A tyrosine, set in a loop between a phenylalanine and a cysteine, was the most distinctive residue of the site, offering an aromatic ring for packing and a backbone for hydrogen bonding. It belonged to the target, a zinc-ribbon domain-containing protein from Sphingomonadales, against which variants of a 116-residue nanobody were ranked. All structures and outcomes here were predicted by computation, and none was verified by measurement.

Target sequence: MSRYVDGIPVPTCVFEAAAWHQTVRIRCACGHTAFHDPHGLWWLCRCRHWDDGFRALVPRFYCTRCLASLRRKVRPASIDVAKASATIYLPMPPDRVWKSEIRRFRG

Starting nanobody: QLQLVESGGGLVQAGGSMRLSCAASGSISNYLMGWHRQAPGKQRELVAAIKDDYTRYQDSVKGRFTISRDNTKNTVYLQMNSLKVEDTAVYYCARANSFAVHWDYWGQGTQVTVSS

This is the structural model for those sequences.
């Protein structure tokens, strides 16, 4: 479920980010940042049977800048939502799957 | 769906040179691109990777292999010089996102055989 900042709900998982049309931001301590479309990221989680909560996702990823520059896998420092436009699009869920899930969520 | 197609492999004498190419059906900008290889009986291993201005090489190929890319052609290259018999393997091109679980897309591979 979402947490609140100034009385406004803030997504805490990828599905909520997609449902509320918010970009998922992944940041590394090295400064590398990626802005993901939430729908493809959600579909990745669904296909891998992962908990899509942002905290649960941190250990699933590593920063590819650190891999290239430091020769080691460094986990993201944070995953949250941002207003910026997405620049990273992973394979999308089939329309029927997404519509079924969003219908269930919105009731 | 992104497709990666390797080319340029074949038979080469030890000490020789060869250049591999990896043509992508979509953009490679802002992604980690890598060349991997799998020798008979061994696990697949990362040989070289490139992201932005950073390059990385396996210690055994540093100084002999050079990874490069042409973003306008969506193509990644591996220049292999001073080839050794132990470089014999199937070479695979792969792509990973800015934050990755694993390499997300793989080519089908190209055989490189180094004879002495």
């Amino acid at each position: 479920m979402s947490r609140y900042v100034d009385g406004i709900p803030v997504p805490t998982c990828v599905f909520e980010a997609a449902a509320w049309h918010q970009t998922v931001r992944i940041r590394c301590a090295c400064g590398h940042t990626a802005f993901h479309d939430p729908h493809g990221l959600w579909w990745l989680c669904r296909c891998r049977h992962w908990d899509d909560g942002f905290r649960a996702l941190v250990p699933r990823f590593y920063c590819t800048r650190c891999l290239a520059s430091l020769r080691r896998k460094v986990r993201p420092a944070s995953i949250d939502v941002a207003k910026a436009s997405a620049t990273i699009y992973l394979p999308m869920p089939p329309d029927r799957v997404w519509k079924s899930e969003i219908r269930r969520f919105r009731g | 769906q992104l497709q990666l197609v390797e080319s340029g492999g074949g038979l080469v004498q030890a000490g020789g040179s060869m250049r591999l190419s990896c043509a992508a059906s979509g953009s490679i900008s802002n992604y980690l691109m890598g060349w991997h290889r799998q020798a008979p009986g061994k696990q697949r291993e990362l040989v070289a990777a490139i992201k932005d201005d950073y390059t990385r090489y396996q210690d055994s190929v540093k100084g002999r292999f050079t990874i490069s890319r042409d973003n306008t052609k969506n193509t990644v290259y591996l220049q292999m010089n001073s080839l050794k018999v132990e470089d014999t393997a199937v070479y695979y091109c792969a792509r990973a996102n800015s934050f990755a679980v694993h390499w997300d897309y793989w080519g089908q591979g190209t055989q490189v055989t180094v004879s002495s």

Residues are numbered sequentially along each chain, without an antibody numbering scheme, and CDR1, CDR2 and CDR3 denote the nanobody's binding loops. Each step made substitutions in the parent sequence, meaning the best nanobody up to that point.

The first step modeled Phe99→Asp in CDR3, which appeared to impair binding. A large hydrophobic ring gave way to a short, charged side chain that is costly to bury. Neither the starting nanobody nor the variant could be placed reliably on the target, however, so no contact accounted for the result.

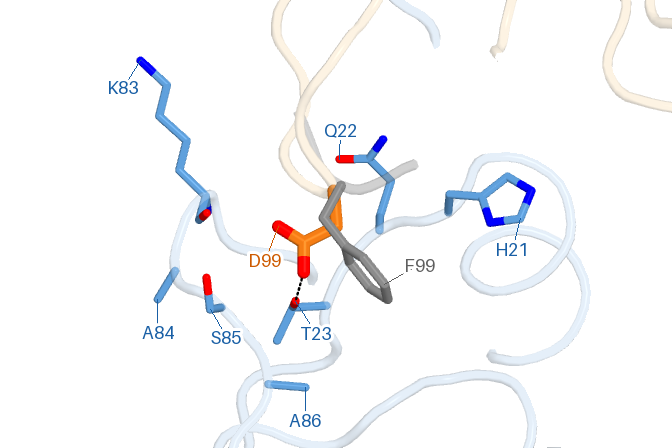
Phe99→Asp near target His21, Gln22 and Lys83, with the parent laid onto the variant's pose; the old side chain is gray, the new one orange and target residues blue. Dashes in these pictures mark polar contacts in a single prediction; some don't hold up in repeat predictions, and the text doesn't count them.

The second step set Leu32→Asn in CDR1 and Arg56→Asp in CDR2 against the parent sequence, and the predicted advantage went to the parent. One substitution made a hydrophobic position polar, and the other reversed a charge. With the binding geometry uncertain and both made together, neither could be singled out.

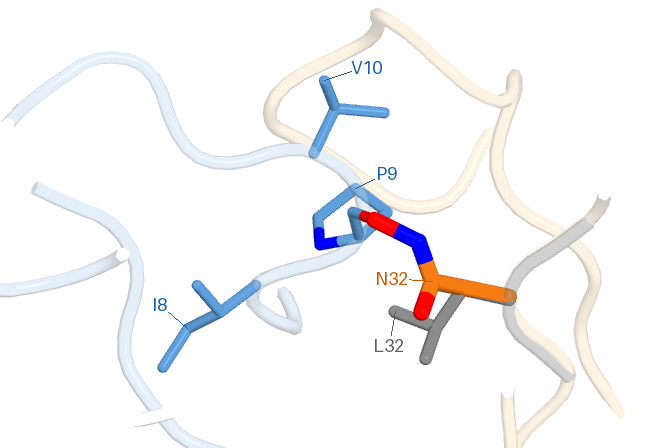
Leu32→Asn with target Ile8, Pro9 and Val10, the parent overlaid on the variant's pose.

The sequence containing Phe99→His and Trp103→Met, both in CDR3, was predicted to bind more loosely. Histidine is smaller and more polar than phenylalanine, and methionine lacks the broad, rigid ring of tryptophan. Lost hydrophobic surface may have mattered, but no dependable structure supported that inference.

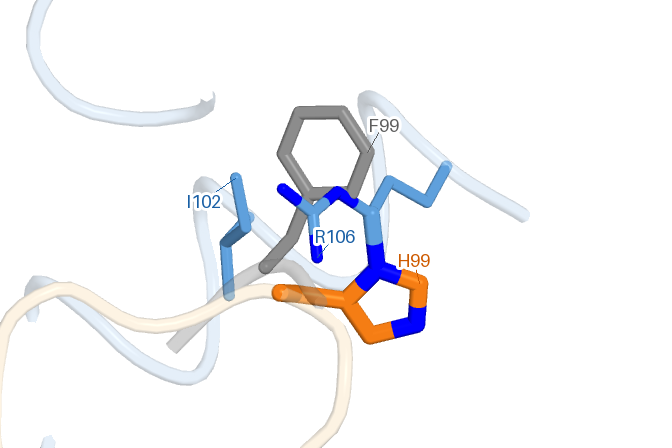
Phe99→His with target Ile102 and Arg106, the parent overlaid on the variant's pose.

The double substitution Phe99→Glu and Ala100→Leu was classified as reducing predicted affinity. The nanobody's placement again remained unresolved. Every variant so far with a polar replacement for its Phe99 had fallen behind, suggesting a preference for a hydrophobic residue, although only aspartate had been tested alone.

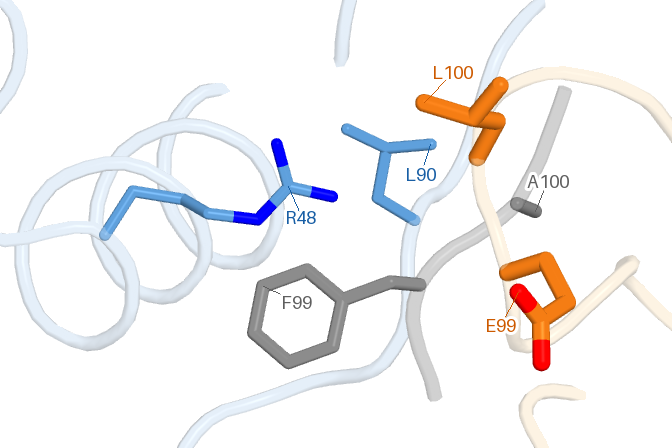
Phe99→Glu and Ala100→Leu with target Arg48 and Leu90, the parent overlaid on the variant's pose.

According to the prediction, the variant with Leu32→Ala and Asn97→Asp bound worse than the parent sequence. It shortened a CDR1 side chain and added a negative charge to CDR3 with little change of shape. No trustworthy contacts were available to divide the cost between them.

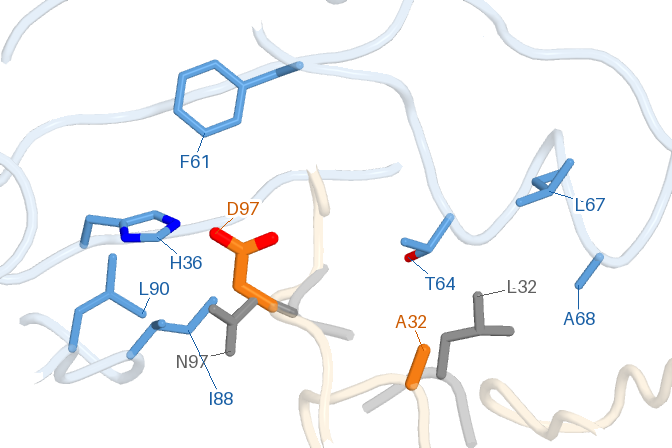
Leu32→Ala and Asn97→Asp with target His36, Thr64, Ala68 and Leu90.

Modeled next was Val101→Ala in CDR3, which appeared to leave binding about the same. Removing two methyl groups made little difference to a nanobody that had no settled orientation, and this said little about their value in a defined interface. Valine was retained.

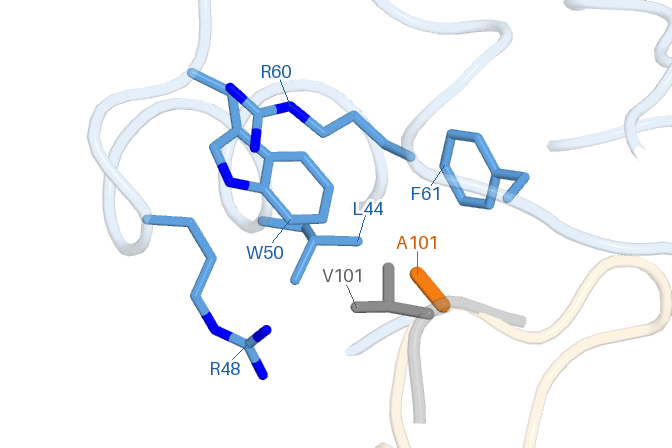
Val101→Ala with target Leu44, Trp50, Arg60 and Phe61.

When Lys51→Asn in CDR2 was compared with the parent sequence, the computed advantage lay with the parent. A long, positive side chain became a short, neutral amide, but the complexes were too uncertain to explain the loss. The starting sequence remained the parent.

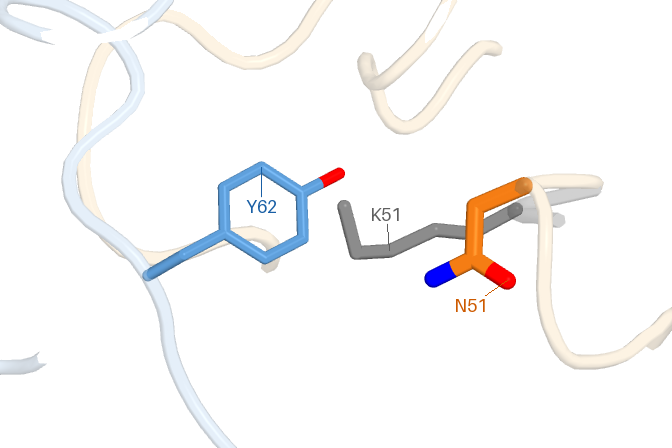
Lys51→Asn with target Tyr62, the parent overlaid on the variant's pose.

The sequence containing Asn97→Ser in CDR3 was predicted to bind far more tightly. The nanobody now took up a well-defined position, in which the backbone of its Ser97 formed a hydrogen bond to target Thr64. Because that bond did not use the serine hydroxyl, the benefit probably came from size, with the smaller side chain letting the loop settle against the target. This variant became the parent sequence.

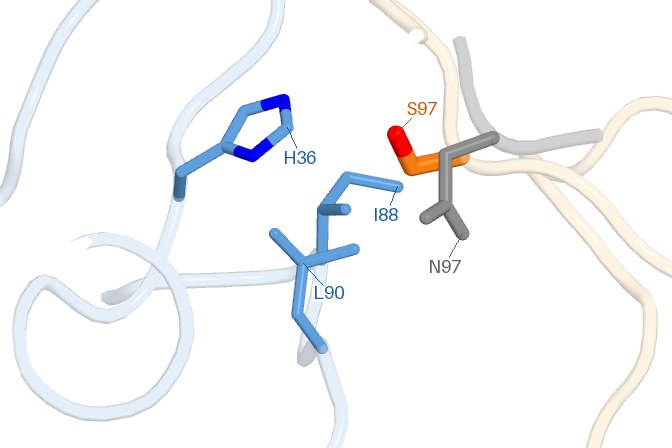
Asn97→Ser with target His36, Ile88 and Leu90.

Val101→Leu was classed as affinity-reducing in the model. Valine had rested against target Trp50, Arg60 and Phe61, whereas leucine lay against target Tyr62 and Leu67. The backbone hydrogen bond with target Tyr62 passed from nanobody Ala100 to Phe99, and nanobody Ser97 lost its bond to target Thr64. The longer side chain apparently did not fit where valine had, and shifted the loop out of register. Even a conservative substitution could thus rearrange its neighbors.

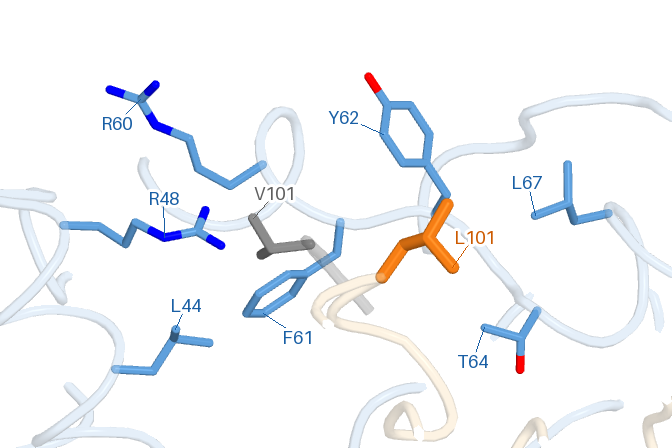
Val101→Leu with target Arg60, Phe61, Tyr62 and Leu67.

By prediction, the Arg56→Ser variant bound much as the parent sequence did. The nanobody's arginine had leaned on target Arg71, bringing like charges together. Serine instead hydrogen-bonded to the backbone of target Leu67 and Ala68, and further contacts appeared at nanobody Leu32 and Leu46. These gains and the relief of repulsion may have been offset by lost packing. The substitution was not kept.

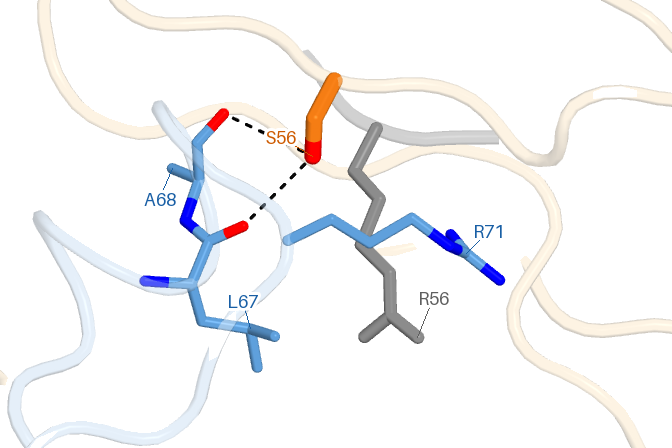
Arg56→Ser with target Leu67, Ala68 and Arg71.

The next step modeled His102→Asp in CDR3, and it appeared to enhance binding. Histidine had formed a hydrogen bond to target Arg48, while aspartate made no persistent contact, so direct contacts did not explain the gain. A negative charge may simply have suited a surface bearing several arginines. Asp102 joined Ser97 in the parent sequence.

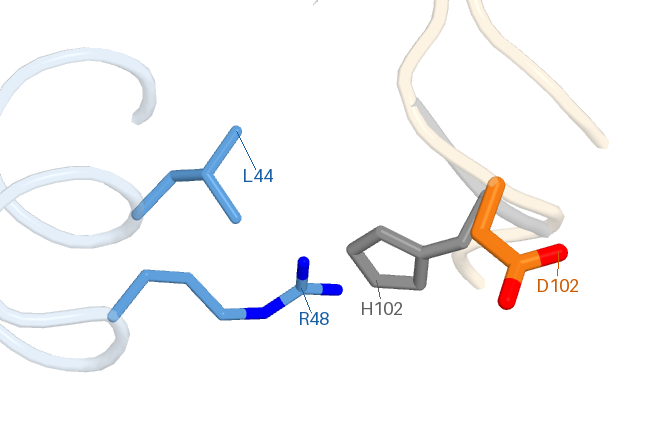
His102→Asp with target Leu44 and Arg48.

Arg56→Tyr and Tyr57→Asp were set together against that parent, and the predicted advantage went to the variant. Tyrosine at position 56 preserved the packing on target Arg71 without a positive charge. At position 57, the old tyrosine had only grazed the same arginine, whereas aspartate hydrogen-bonded to it through its own backbone. Nanobody Val101 also reached target Leu44, while nanobody Lys51 left target Thr64 and Arg65. A more negative CDR2 plausibly complemented this basic patch, although neither substitution could be credited alone. Both were carried forward.

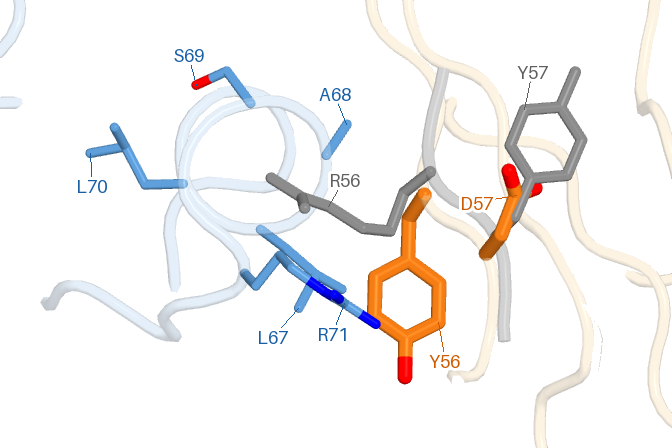
Arg56→Tyr and Tyr57→Asp with target Ala68, Ser69 and Arg71.

The sequence containing Ser97→Asn, a return to the starting residue, was predicted to bind far more loosely. Serine had by now nestled against target Leu90. Asparagine gave up that contact and made a backbone hydrogen bond to target Thr64, while nanobody Lys51 came against target His32, Thr64 and Arg65. The added contacts did not compensate, which suggested that a close fit at position 97 mattered more.

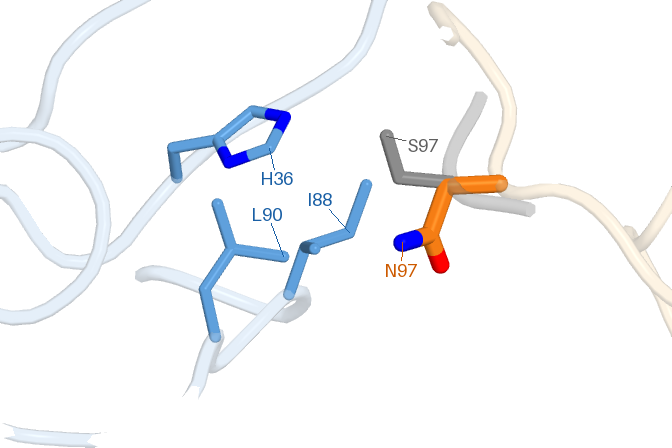
Ser97→Asn with target His36, Ile88 and Leu90.

The pair Tyr54→Val and Trp103→Phe was classified as greatly reducing predicted affinity. In CDR2, tyrosine had covered Arg65, Ala68 and Ser69 on a target helix, but valine reached only the latter two. Nanobody Asp52 gained a salt bridge with target Arg65, while nanobody Val101 lost touch with target Leu44. Neither residue at position 103 made a lasting target contact, yet the tryptophan might have supported CDR3, so the loss could not be assigned to position 54 alone.

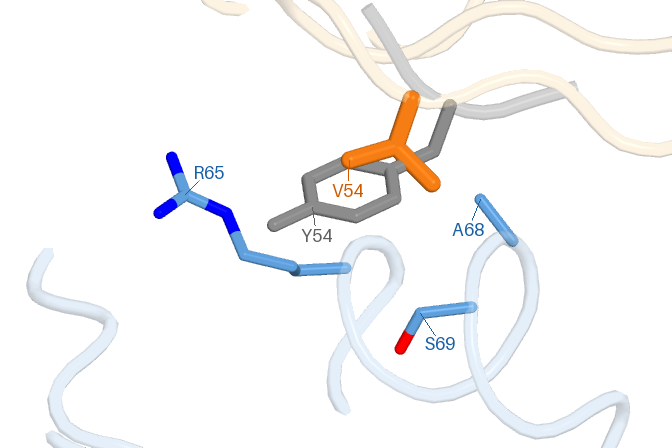
Tyr54→Val with target Arg65, Ala68 and Ser69.

According to the prediction, the Ala100→Met variant bound worse than the parent sequence. Methionine kept alanine's backbone hydrogen bond and packing with target Tyr62 and also touched target Thr64, while nanobody Phe99 gained contact with target Phe61. The contacts therefore left the result unexplained. Confining a long, flexible side chain beside the paired backbones may have cost more than it returned.

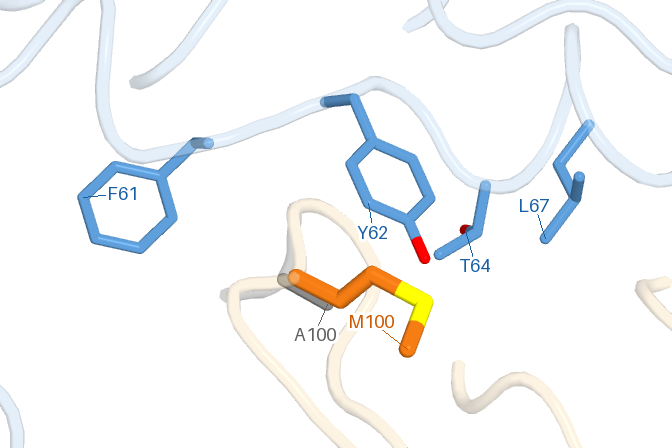
Ala100→Met with target Phe61, Tyr62 and Thr64.

Modeled together, Tyr56→Ser and Ser98→Trp appeared to impair binding severely. In the parent, Tyr56 had lain against target Arg71, and Ser98 had made backbone hydrogen bonds with target Thr64 while touching target Ile88. The variant could no longer be positioned with confidence. Crowding by tryptophan seemed the likelier cause, since serine had been tolerated at position 56, but that earlier test had replaced arginine in a different parent.

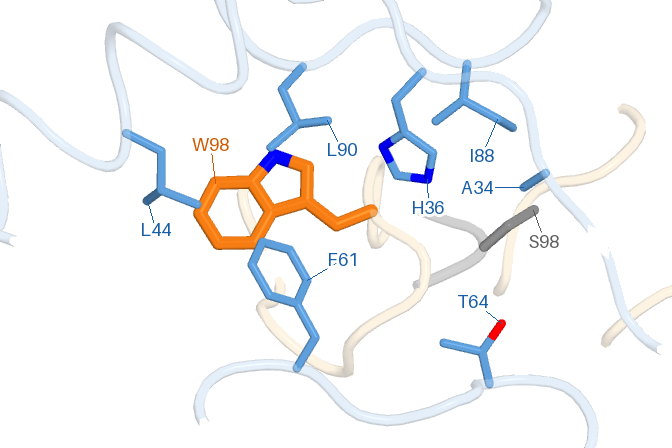
Ser98→Trp with target His36, Thr64 and Ile88, the variant overlaid on the parent's pose.

Between Tyr54→Asp and the parent sequence, predicted binding favored the parent. Like valine, aspartate retained target Ala68 and Ser69 but lost target Arg65, and new packing by nanobody Lys51 did not make up the difference. An acid might seem a natural partner for arginine, yet this helix appeared to prefer a broad ring lying across it.

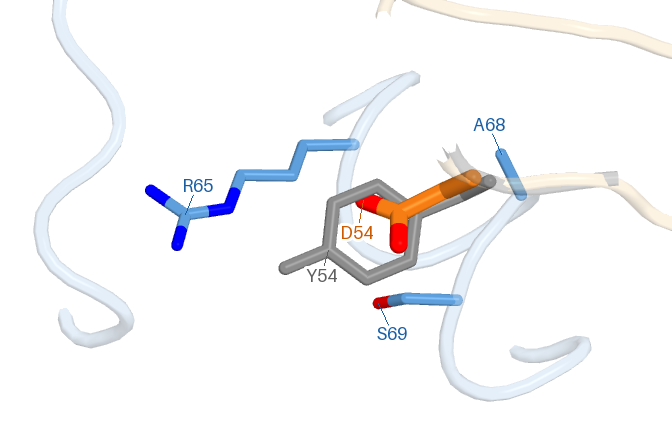
Tyr54→Asp with target Arg65, Ala68 and Ser69.

Ser97→Asp was computed to be strongly affinity-reducing. Serine had fitted against target Leu90, whereas the variant had no reliable binding geometry at all. Aspartate resembles asparagine in size, so both results pointed to limited room, and a charge beside the target's leucine probably added a penalty for shedding water.

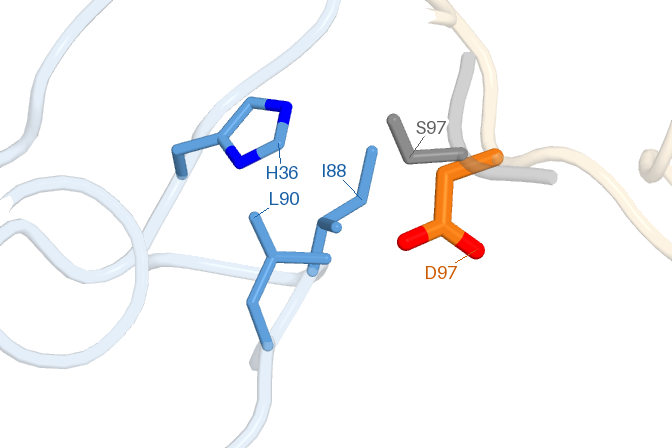
Ser97→Asp with target His36, Ile88 and Leu90.

The Arg95→Ile variant was predicted to bind far worse than the parent sequence. This CDR3 arginine had donated a hydrogen bond to the backbone of target Tyr89, which an isoleucine side chain cannot do, and the replacement held no stable contact. Nanobody Ser98, Val101 and Asp104 also lost their packing on target Ile88, Leu44 and Pro91, respectively. The spread of these losses suggested that the arginine anchored the whole loop.

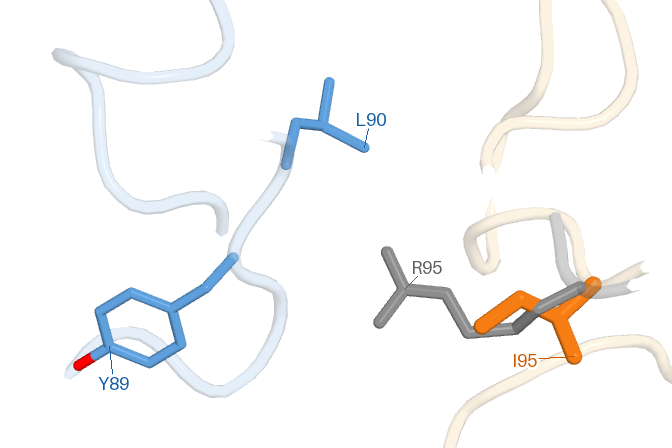
Arg95→Ile with target Tyr89 and Leu90.

The best design of the series carried Arg56→Tyr, Tyr57→Asp, Asn97→Ser and His102→Asp. It ranked far above the starting nanobody in predicted binding, and its interface was modeled with confidence.

Final nanobody: QLQLVESGGGLVQAGGSMRLSCAASGSISNYLMGWHRQAPGKQRELVAAIKDDYTYDQDSVKGRFTISRDNTKNTVYLQMNSLKVEDTAVYYCARASSFAVDWDYWGQGTQVTVSS

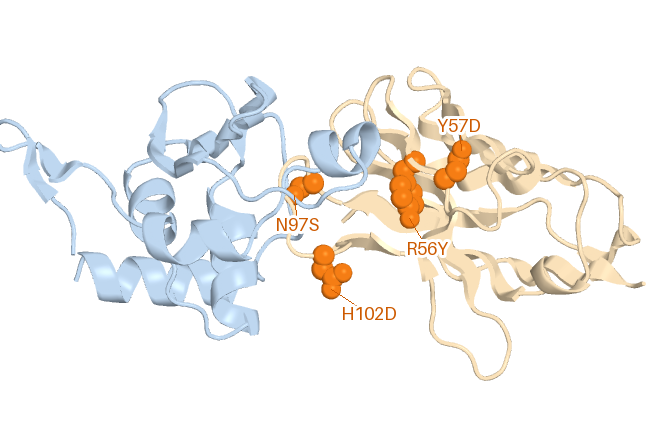
The whole final complex, with the target pale blue, the nanobody pale orange and the side chains that differ from the start as orange spheres.

Above all, the predictions favored a binder whose CDR3 lay close to the target, pairing the backbones of its Ser98 and Ala100 with target Thr64 and Tyr62. Small side chains suited this stretch, most clearly serine at 97 and alanine at 100, and probably serine at 98. Hydrophobic residues alternated with them: nanobody Phe99 sat among target residues including Ile26, Cys28, His32, Ala34, Cys63 and Pro76, and nanobody Val101 fitted against target Leu44, Trp50, Arg60 and Phe61. Position 95 favored arginine, a long hydrogen-bond donor that reached the backbone of target Tyr89. Nanobody Tyr31 bonded to that backbone too, and nanobody Gln1, Asp104 and Tyr105 gathered around target Pro91, although these four were never varied.

In CDR2, the predictions favored an aromatic ring at position 54 across the target helix, and tyrosine at 56 together with aspartate at 57 near target Arg71, which also formed a salt bridge with nanobody Asp59. In CDR3, aspartate was preferred to histidine at 102, but negative charge was not welcome everywhere. The substitutions to avoid, by these predictions, were aspartate at 54, 97 or 99, asparagine at 51 or 97, added bulk at 100, 101 and probably 98, and isoleucine in place of the arginine at 95.